The target is a head-tail adaptor protein from Stenotrophomonas, or possibly one domain of it, and the binder is a helical minibinder of 63 residues.

Target sequence: MAMLGERTLPRITRTAGGYVKGRWVDGEESETTFRASIQPAKKDDYDQLQALAEGRRVESAIRIYTRTELVVAGDTAQNGDLVIHRGDRYLVTAGGDWNVGMRGVDHYRYLAVRQKPTAEEGS

Starting binder: SMDDDSATMAIFVLLDDVDTSDPAAIRRTRRMARRILRENPEAGREPDFVTFYRALMRKLRAA

Here is the predicted structure of the unmutated complex.
């Protein structure tokens, strides 16, 4: 039975990136799916994300509630997971385990930031 | 009382984890969810909380 608030969403994972002719190249993308609830980011979320952005503007963000452990950008430099939501790519930028006193349950809340379209660069 | 984000996550955990084949789990979960809302009335105005709370109660009722 489908649960209200959760849906199957595209998840893009990436292999390790590398340098090609002195320029960083993201790793190969692989698309799979996972179940999650997507909610709008709150003002405090934007404050957190803006602090992490090191001067880059955060224009749109989402909260991701899920049982699936995602890769957060920054642990492997540019290799955070991407989540597709309403046709846009969102980079998983913060989050992790959430312990609310309920033992033995691994649930995650992530923040993800909409990535600028790459059509201008041709990806 | 917990903050709104923790209350929201607590409801999400209940929604995701409840064993609807176990009547005792259903009763316990309903009671816990109602207690979370009662003890955190401001969370009842948060869209994420409301979404998960409504989904949970529907799931418990359908079981």
């Amino acid at each position: 039975m489908a649960m209200l608030g959760e849906r199957t969403l595209p998840r893009i994972t990436r292999t390790a990136g590398g340098y090609v002719k002195g320029r960083w190249v993201d790793g190969e993308e692989s698309e799979t799916t996972f179940r999650a609830s997507i909610q709008p980011a709150k003002k405090d979320d934007y404050d957190q994300l803006q602090a992490l952005a090191e001067g880059r503007r955060v224009e749109s963000a989402i909260r991701i509630y899920t049982r699936t452990e995602l890769v957060v950008a920054g642990d492997t430099a540019q290799n955070g997971d991407l989540v597709i939501h309403r046709g846009d790519r969102y980079l998983v930028t913060a989050g992790g385990d959430w312990n609310v006193g309920m033992r033995g349950v691994d649930h995650y809340r992530y923040l993800a930031v909409r990535q600028k379209p790459t059509a201008e660069e041709g990806s | 009382s917990m903050d709104d984000d923790s209350a929201t996550m607590a409801i999400f955990v209940l929604l995701d984890d409840v064993d609807t084949s176990d009547p005792a789990a259903i009763r316990r979960t309903r009671r816990m969810a109602r207690r979370i809302l009662r003890e955190n009335p401001e969370a009842g105005r948060e869209p994420d909380f409301v979404t998960f709370y409504r989904a949970l109660m529907r799931k418990l009722r359908a079981a």

The site spans several target strands and their neighbouring loops. It offers aromatic side chains (Tyr65, Trp98, His107), a greasy patch (Val100, Met102) and positive charges (Lys42, Arg63, Arg67, Arg109), which the binder meets mainly with its first and fourth helices. All structures and binding effects here are computed, and none is measured.

Plainly put, do p.Thr8Tyr, p.Asp16Asn and p.Asp48Asn together help or harm predicted binding? They harm it badly, and the candidate has no reliable pose. In the starting binder, Thr8 rests on target Tyr65, Asp48 hydrogen-bonds to that same tyrosine, and Asp16 pairs with target Arg67. Losing negative charge against this basic surface may be costly, but so may the bulk of the new tyrosine.

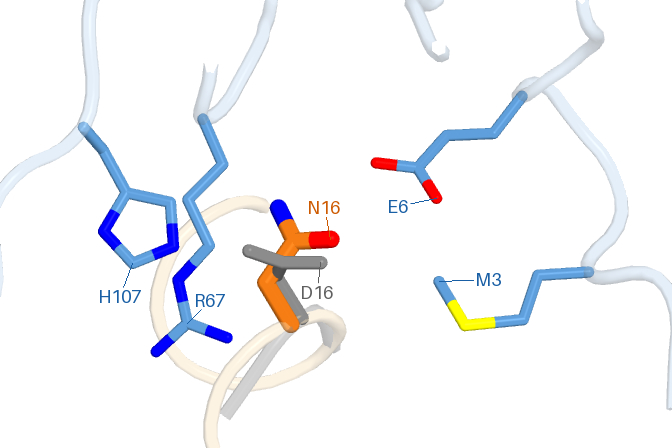
The p.Asp16Asn change is laid onto the earlier pose near target Glu6, Arg67 and His107, with the old side chain gray, the new one orange and target residues blue. Only one of the repeated predictions is pictured each time, with dashes for its possible hydrogen bonds; the text counts only contacts that most of the models share.

Is modelled binding impaired by p.Asp17Glu, p.Thr20Val and p.Glu46Gln? Not at all; it is enhanced, and this becomes the best design so far. Binder residue 17 trades a salt bridge to target Arg67 and a hydrogen bond to His107 for packing against His107. Gln46 hydrogen-bonds to target Lys42 where glutamate formed a salt bridge, and residue 20 has no lasting contact either way. Binder Val13 also gains packing on target Val100, and Asp16 on Arg67. The helix may sit more snugly, though no single change can be credited.

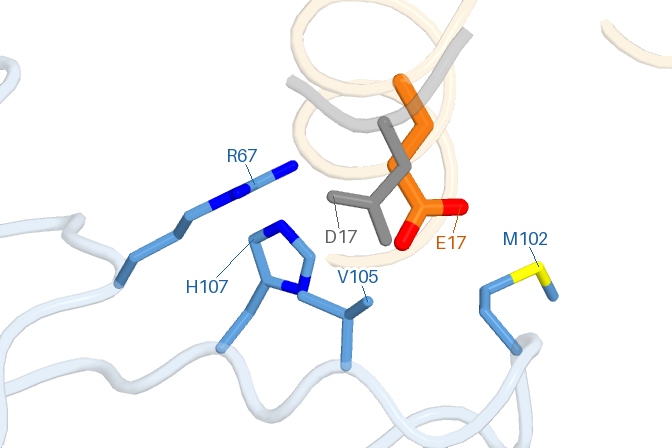
The p.Asp17Glu change is shown with target Arg67, Val105 and His107.

What is p.Asp16Ser likely to do to binding? It is predicted to diminish it sharply, leaving no dependable pose. Binder Asp16 lies close to the like-charged target Glu6, but it also forms a salt bridge with Arg67 and a hydrogen bond with His107. Serine is shorter and neutral, and losing those bonds presumably outweighs any relief from repulsion.

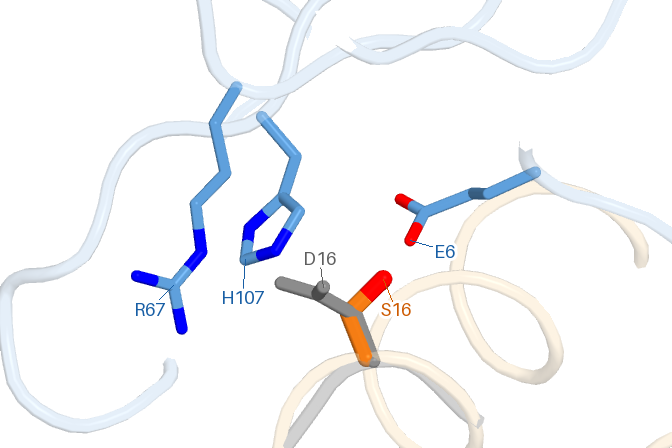
The p.Asp16Ser change is laid onto the earlier pose beside target Glu6, Arg67 and His107.

Is predicted binding enhanced by p.Val13Lys? Yes, and the change is carried forward. Valine packs against target Val100 and His107. Lysine lies along Met102 and His107 and hydrogen-bonds to the backbone of Arg103 and Val105, so its long stem and amine tip both appear useful. Binder Ser6 gains a hydrogen bond to target Trp98 and Glu17 gains one to the Val105 backbone, while Asp16 stops packing on Arg67.

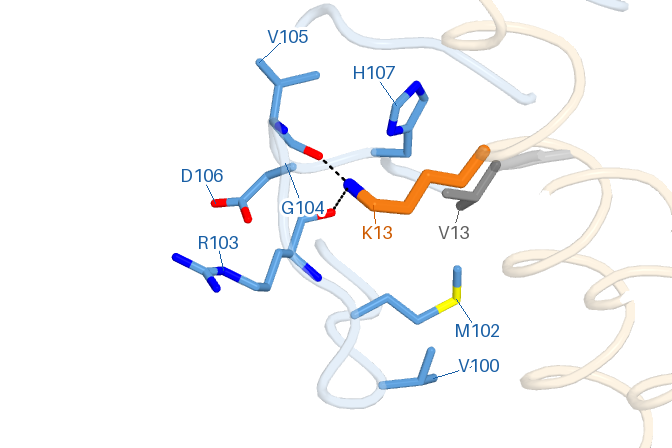
The p.Val13Lys change is shown with target Met102, Arg103, Val105 and His107.

Do p.Met2Val, p.Asp16Trp and p.Lys59Trp help or harm computed binding? They do great harm, and no credible pose emerges. Binder Met2 and Lys59 have no regular target contact, so suspicion falls on position 16, where a bulky ring replaces the partner of target Arg67 and His107. The other changes could still contribute.

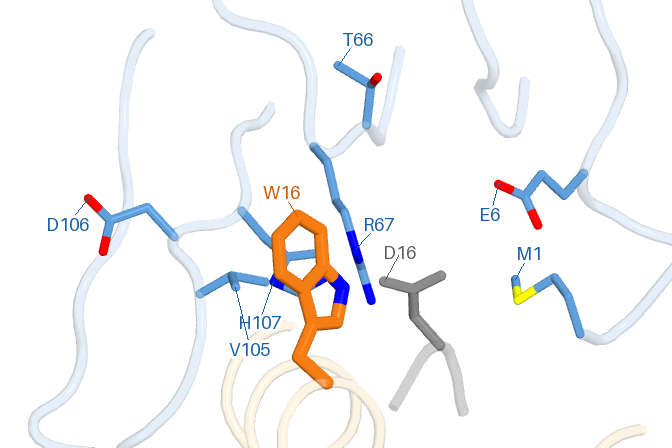
The p.Asp16Trp change is laid onto the earlier pose among target Glu6, Arg67 and His107.

Is binding expected to suffer from p.Leu15Ile? Yes, severely. Binder Leu15 makes no sustained target contact, and isoleucine only grazes target Leu4, so the contacts do not explain the loss. Branching close to the backbone might disturb the helix or its packing within the binder.

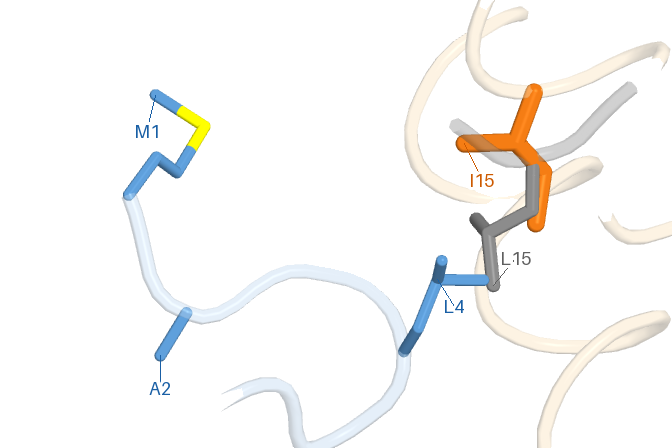
The p.Leu15Ile change is shown near target Met1, Ala2 and Leu4.

What does p.Ile26Val do to predicted binding? Essentially nothing, and the best design so far stays as it is. Neither side chain at this spot in the binder's second helix keeps contact with the target, and trimming a methyl group seems tolerated.

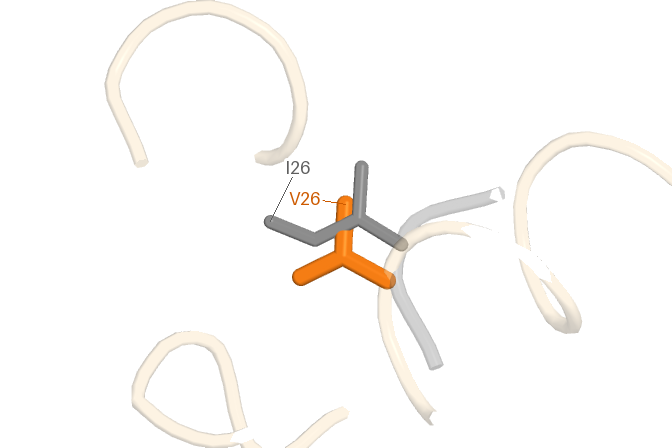
The p.Ile26Val change is shown with no target residue close enough to draw.

Does p.Glu17Asn enhance modelled binding? No, it diminishes it. Binder Glu17 packs on target His107 and hydrogen-bonds to the Val105 backbone, whereas asparagine merely brushes these residues and Arg103. Binder Lys13 also loses its bond to the Arg103 backbone. The shorter, neutral side chain apparently holds this loop less well.

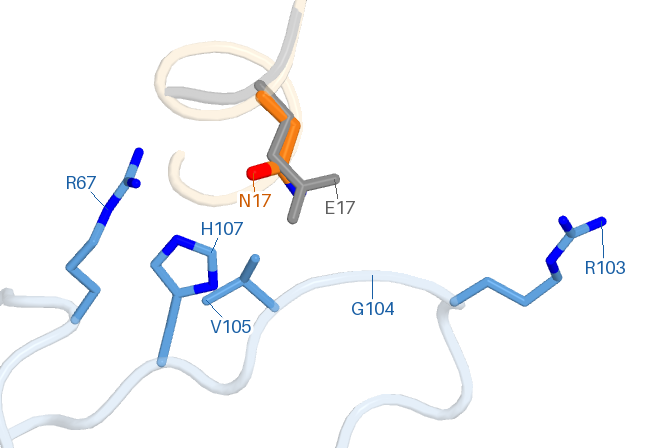
The p.Glu17Asn change is shown with target Arg103, Val105 and His107.

Is p.Lys13Asp a help or a harm to predicted binding? It is a major harm, leaving the binder without a trustworthy pose. Aspartate lacks the long stem that lysine lays against target Met102 and His107, and cannot donate hydrogen bonds to the backbone carbonyls of Arg103 and Val105. Its charge may repel them instead.

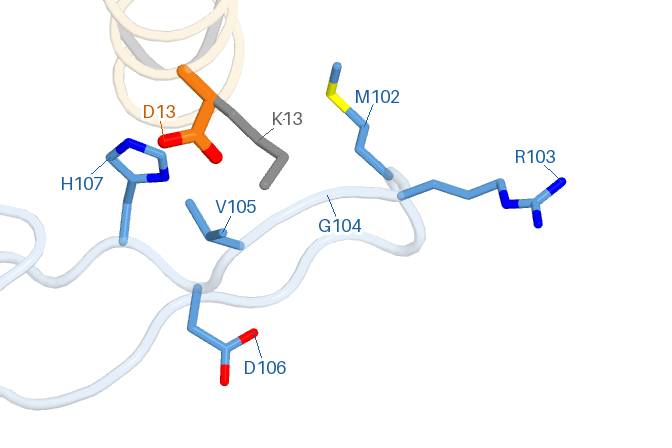
The p.Lys13Asp change is laid onto the earlier pose by target Met102, Arg103, Val105 and His107.

Is computed binding impaired by p.Asp16Glu? Yes, greatly, and the pose becomes uncertain. The charge is unchanged, so charge alone is not enough at binder position 16. Aspartate's length probably lets it meet target Arg67 and His107 together, while an extra carbon may misalign the carboxylate or push it toward Glu6.

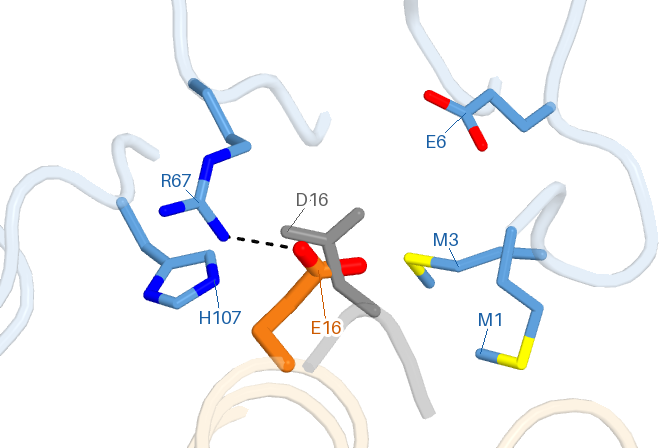
The p.Asp16Glu change is shown with target Glu6, Arg67 and His107.

What is p.Pro47Asp expected to do to binding? It is predicted to enhance it, and joins the best design so far. Proline, at the start of the binder's fourth helix, has no persistent target contact, and aspartate only skims target Lys42. Binder Thr51 gains packing on target Leu4, while Asp5 loses its salt bridge to Arg63. Extra negative charge near Lys42 or a small shift of the helix could account for the gain.

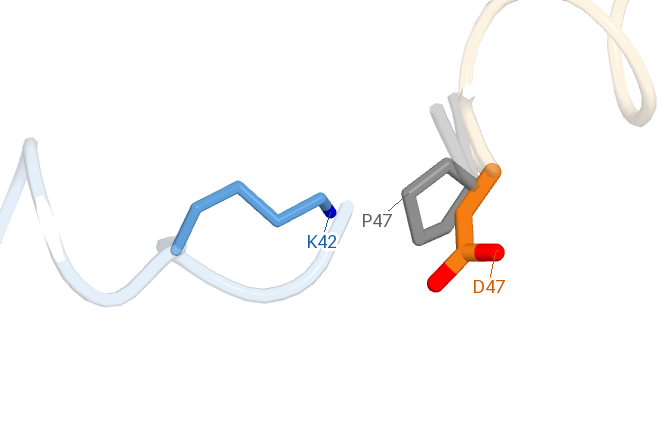
The p.Pro47Asp change is shown beside target Lys42.

Is predicted binding enhanced by p.Phe12Ile, p.Asp47Glu and p.Asp48Glu? No, it falls steeply, with no convincing pose. In the best design so far, Phe12 nestles among target Glu6, Tyr65, Thr66 and His107, and Asp48 forms salt bridges with Lys42 and Arg63 and a hydrogen bond with Tyr65. Asp47 is peripheral. Removing the ring or lengthening the acids could each spoil the fit.

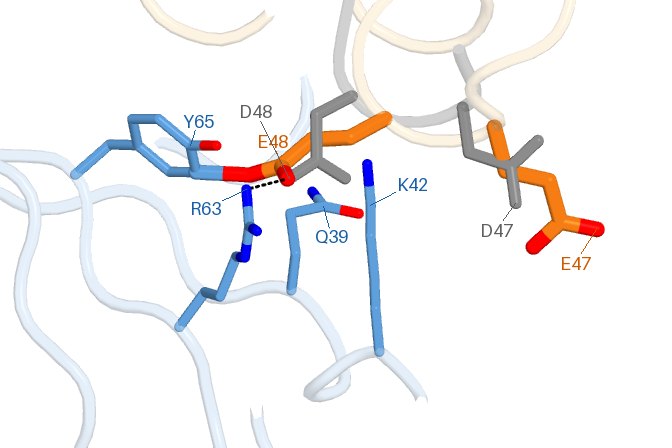
The p.Asp48Glu and p.Asp47Glu changes are shown with target Gln39, Lys42, Arg63 and Tyr65.

With Asp47 now in the binder, does p.Asp16Glu help or harm modelled binding? It harms it heavily, again giving no reliable pose. Binder Asp16 now packs against target Glu6 as well as bonding to Arg67 and His107, which suggests little room for a longer acid.

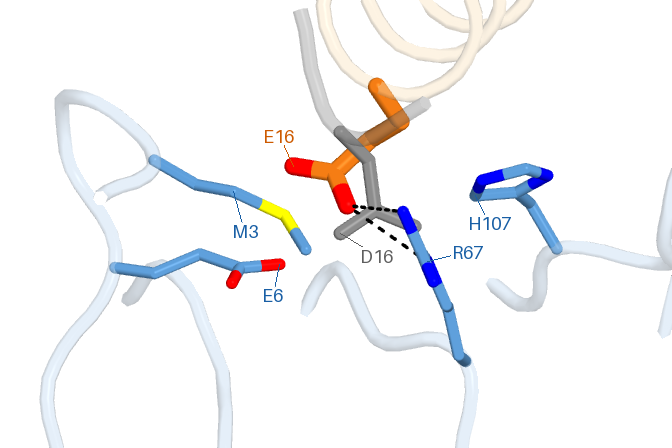
The p.Asp16Glu change is shown with target Met3, Glu6, Arg67 and His107.

Is predicted binding impaired by p.Phe12Tyr, p.Lys13Ala and p.Phe52Met? Yes, by a wide margin. Binder Tyr12 keeps the phenylalanine's contacts, reaches target Ser37 and hydrogen-bonds to Glu6. Ala13, however, touches only His107, giving up Met102 and the loop backbone, and Met52 keeps Gln39 and Tyr65 but loses Ser37. Binder Asp5 gains salt bridges to target Lys42 and Arg63, yet both it and Ser6 let go of Trp98. The lost loop bonds are a plausible cause, though the changes cannot be separated.

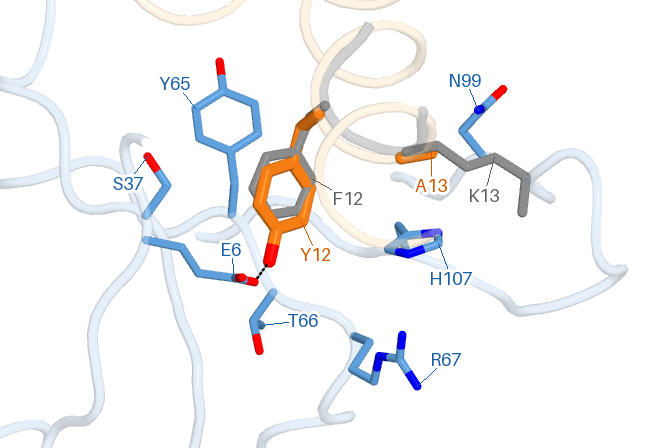
The p.Phe12Tyr and p.Lys13Ala changes are shown with target Glu6, Ser37, Tyr65 and His107.

What is p.Asp5Leu likely to do to binding? The prediction is a drastic loss, with no settled pose. Binder Asp5 lies against target Trp98 and forms a salt bridge with Arg109. Leucine could pack on the ring but offers the arginine no partner, so polar pairing seems to matter more here.

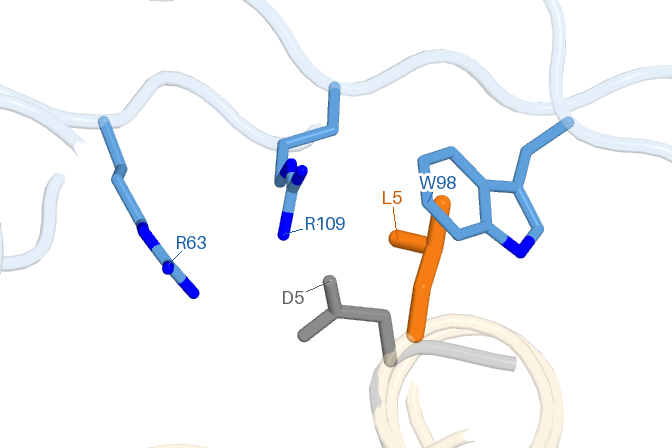
The p.Asp5Leu change is laid onto the earlier pose near target Arg63, Trp98 and Arg109.

Is computed binding enhanced by p.Asp4Pro, p.Lys13Tyr and p.Asp16Ser? No, it is much diminished, and the binder adopts a different pose. Binder Tyr13 leaves target Met102 and the loop backbone bonds behind, hydrogen-bonding to Glu6 and packing on Arg67, Val105 and His107. Ser16 holds none of aspartate's contacts, and residue 4 has no stable contact before or after. Since p.Asp16Ser is damaging alone, it may explain much of this.

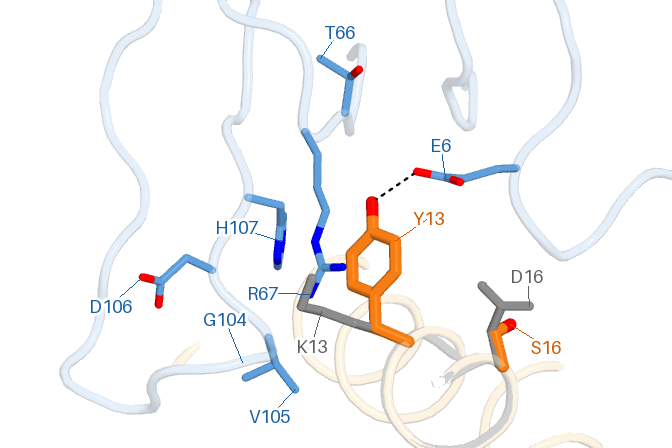
The p.Lys13Tyr and p.Asp16Ser changes are shown near target Glu6, Arg67, Val105 and His107, with the old binder laid onto the new pose.

The best design overall carries p.Val13Lys, p.Asp17Glu, p.Thr20Val, p.Glu46Gln and p.Pro47Asp. It is predicted to bind far better than the starting binder, and its interface is modelled with confidence.

Final binder: SMDDDSATMAIFKLLDEVDVSDPAAIRRTRRMARRILRENPEAGRQDDFVTFYRALMRKLRAA

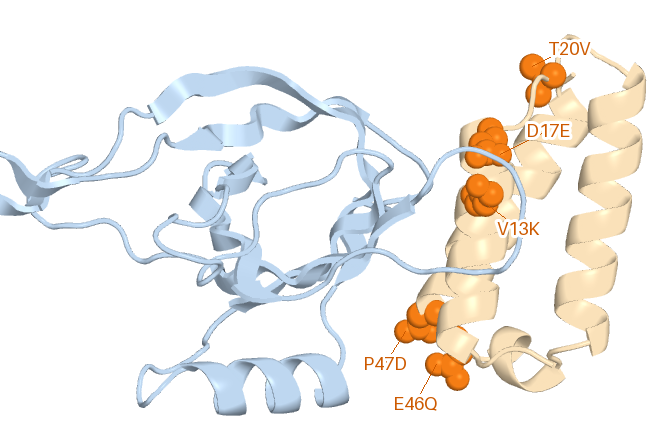
The final complex is shown with the target pale blue, the binder pale orange and side chains that differ from the start as orange spheres.

So what does this target want from a binder? The predictions favor a first helix with precisely placed charges: Asp5 facing target Arg109, Asp16 meeting Arg67 and His107, and long side chains, Lys13 and Glu17, bonding to the backbone of the loop from Arg103 to Val105. Between them, binder Met9 and Phe12 supply hydrophobic packing against target Tyr65 and His107. On the fourth helix, aspartate is favored at 47, while Asp48 pairs with target Lys42 and Arg63 and Phe52 covers Gln39 and Tyr65. The case for binder positions 9, 12, 48 and 52 rests on contacts and, except for 9, on combined changes.

The predictions argue against replacing binder Asp16, even with glutamate, and against leucine at 5, aspartate at 13 or asparagine at 17. They also favor keeping Leu15, a reminder that a residue without steady target contact can still matter.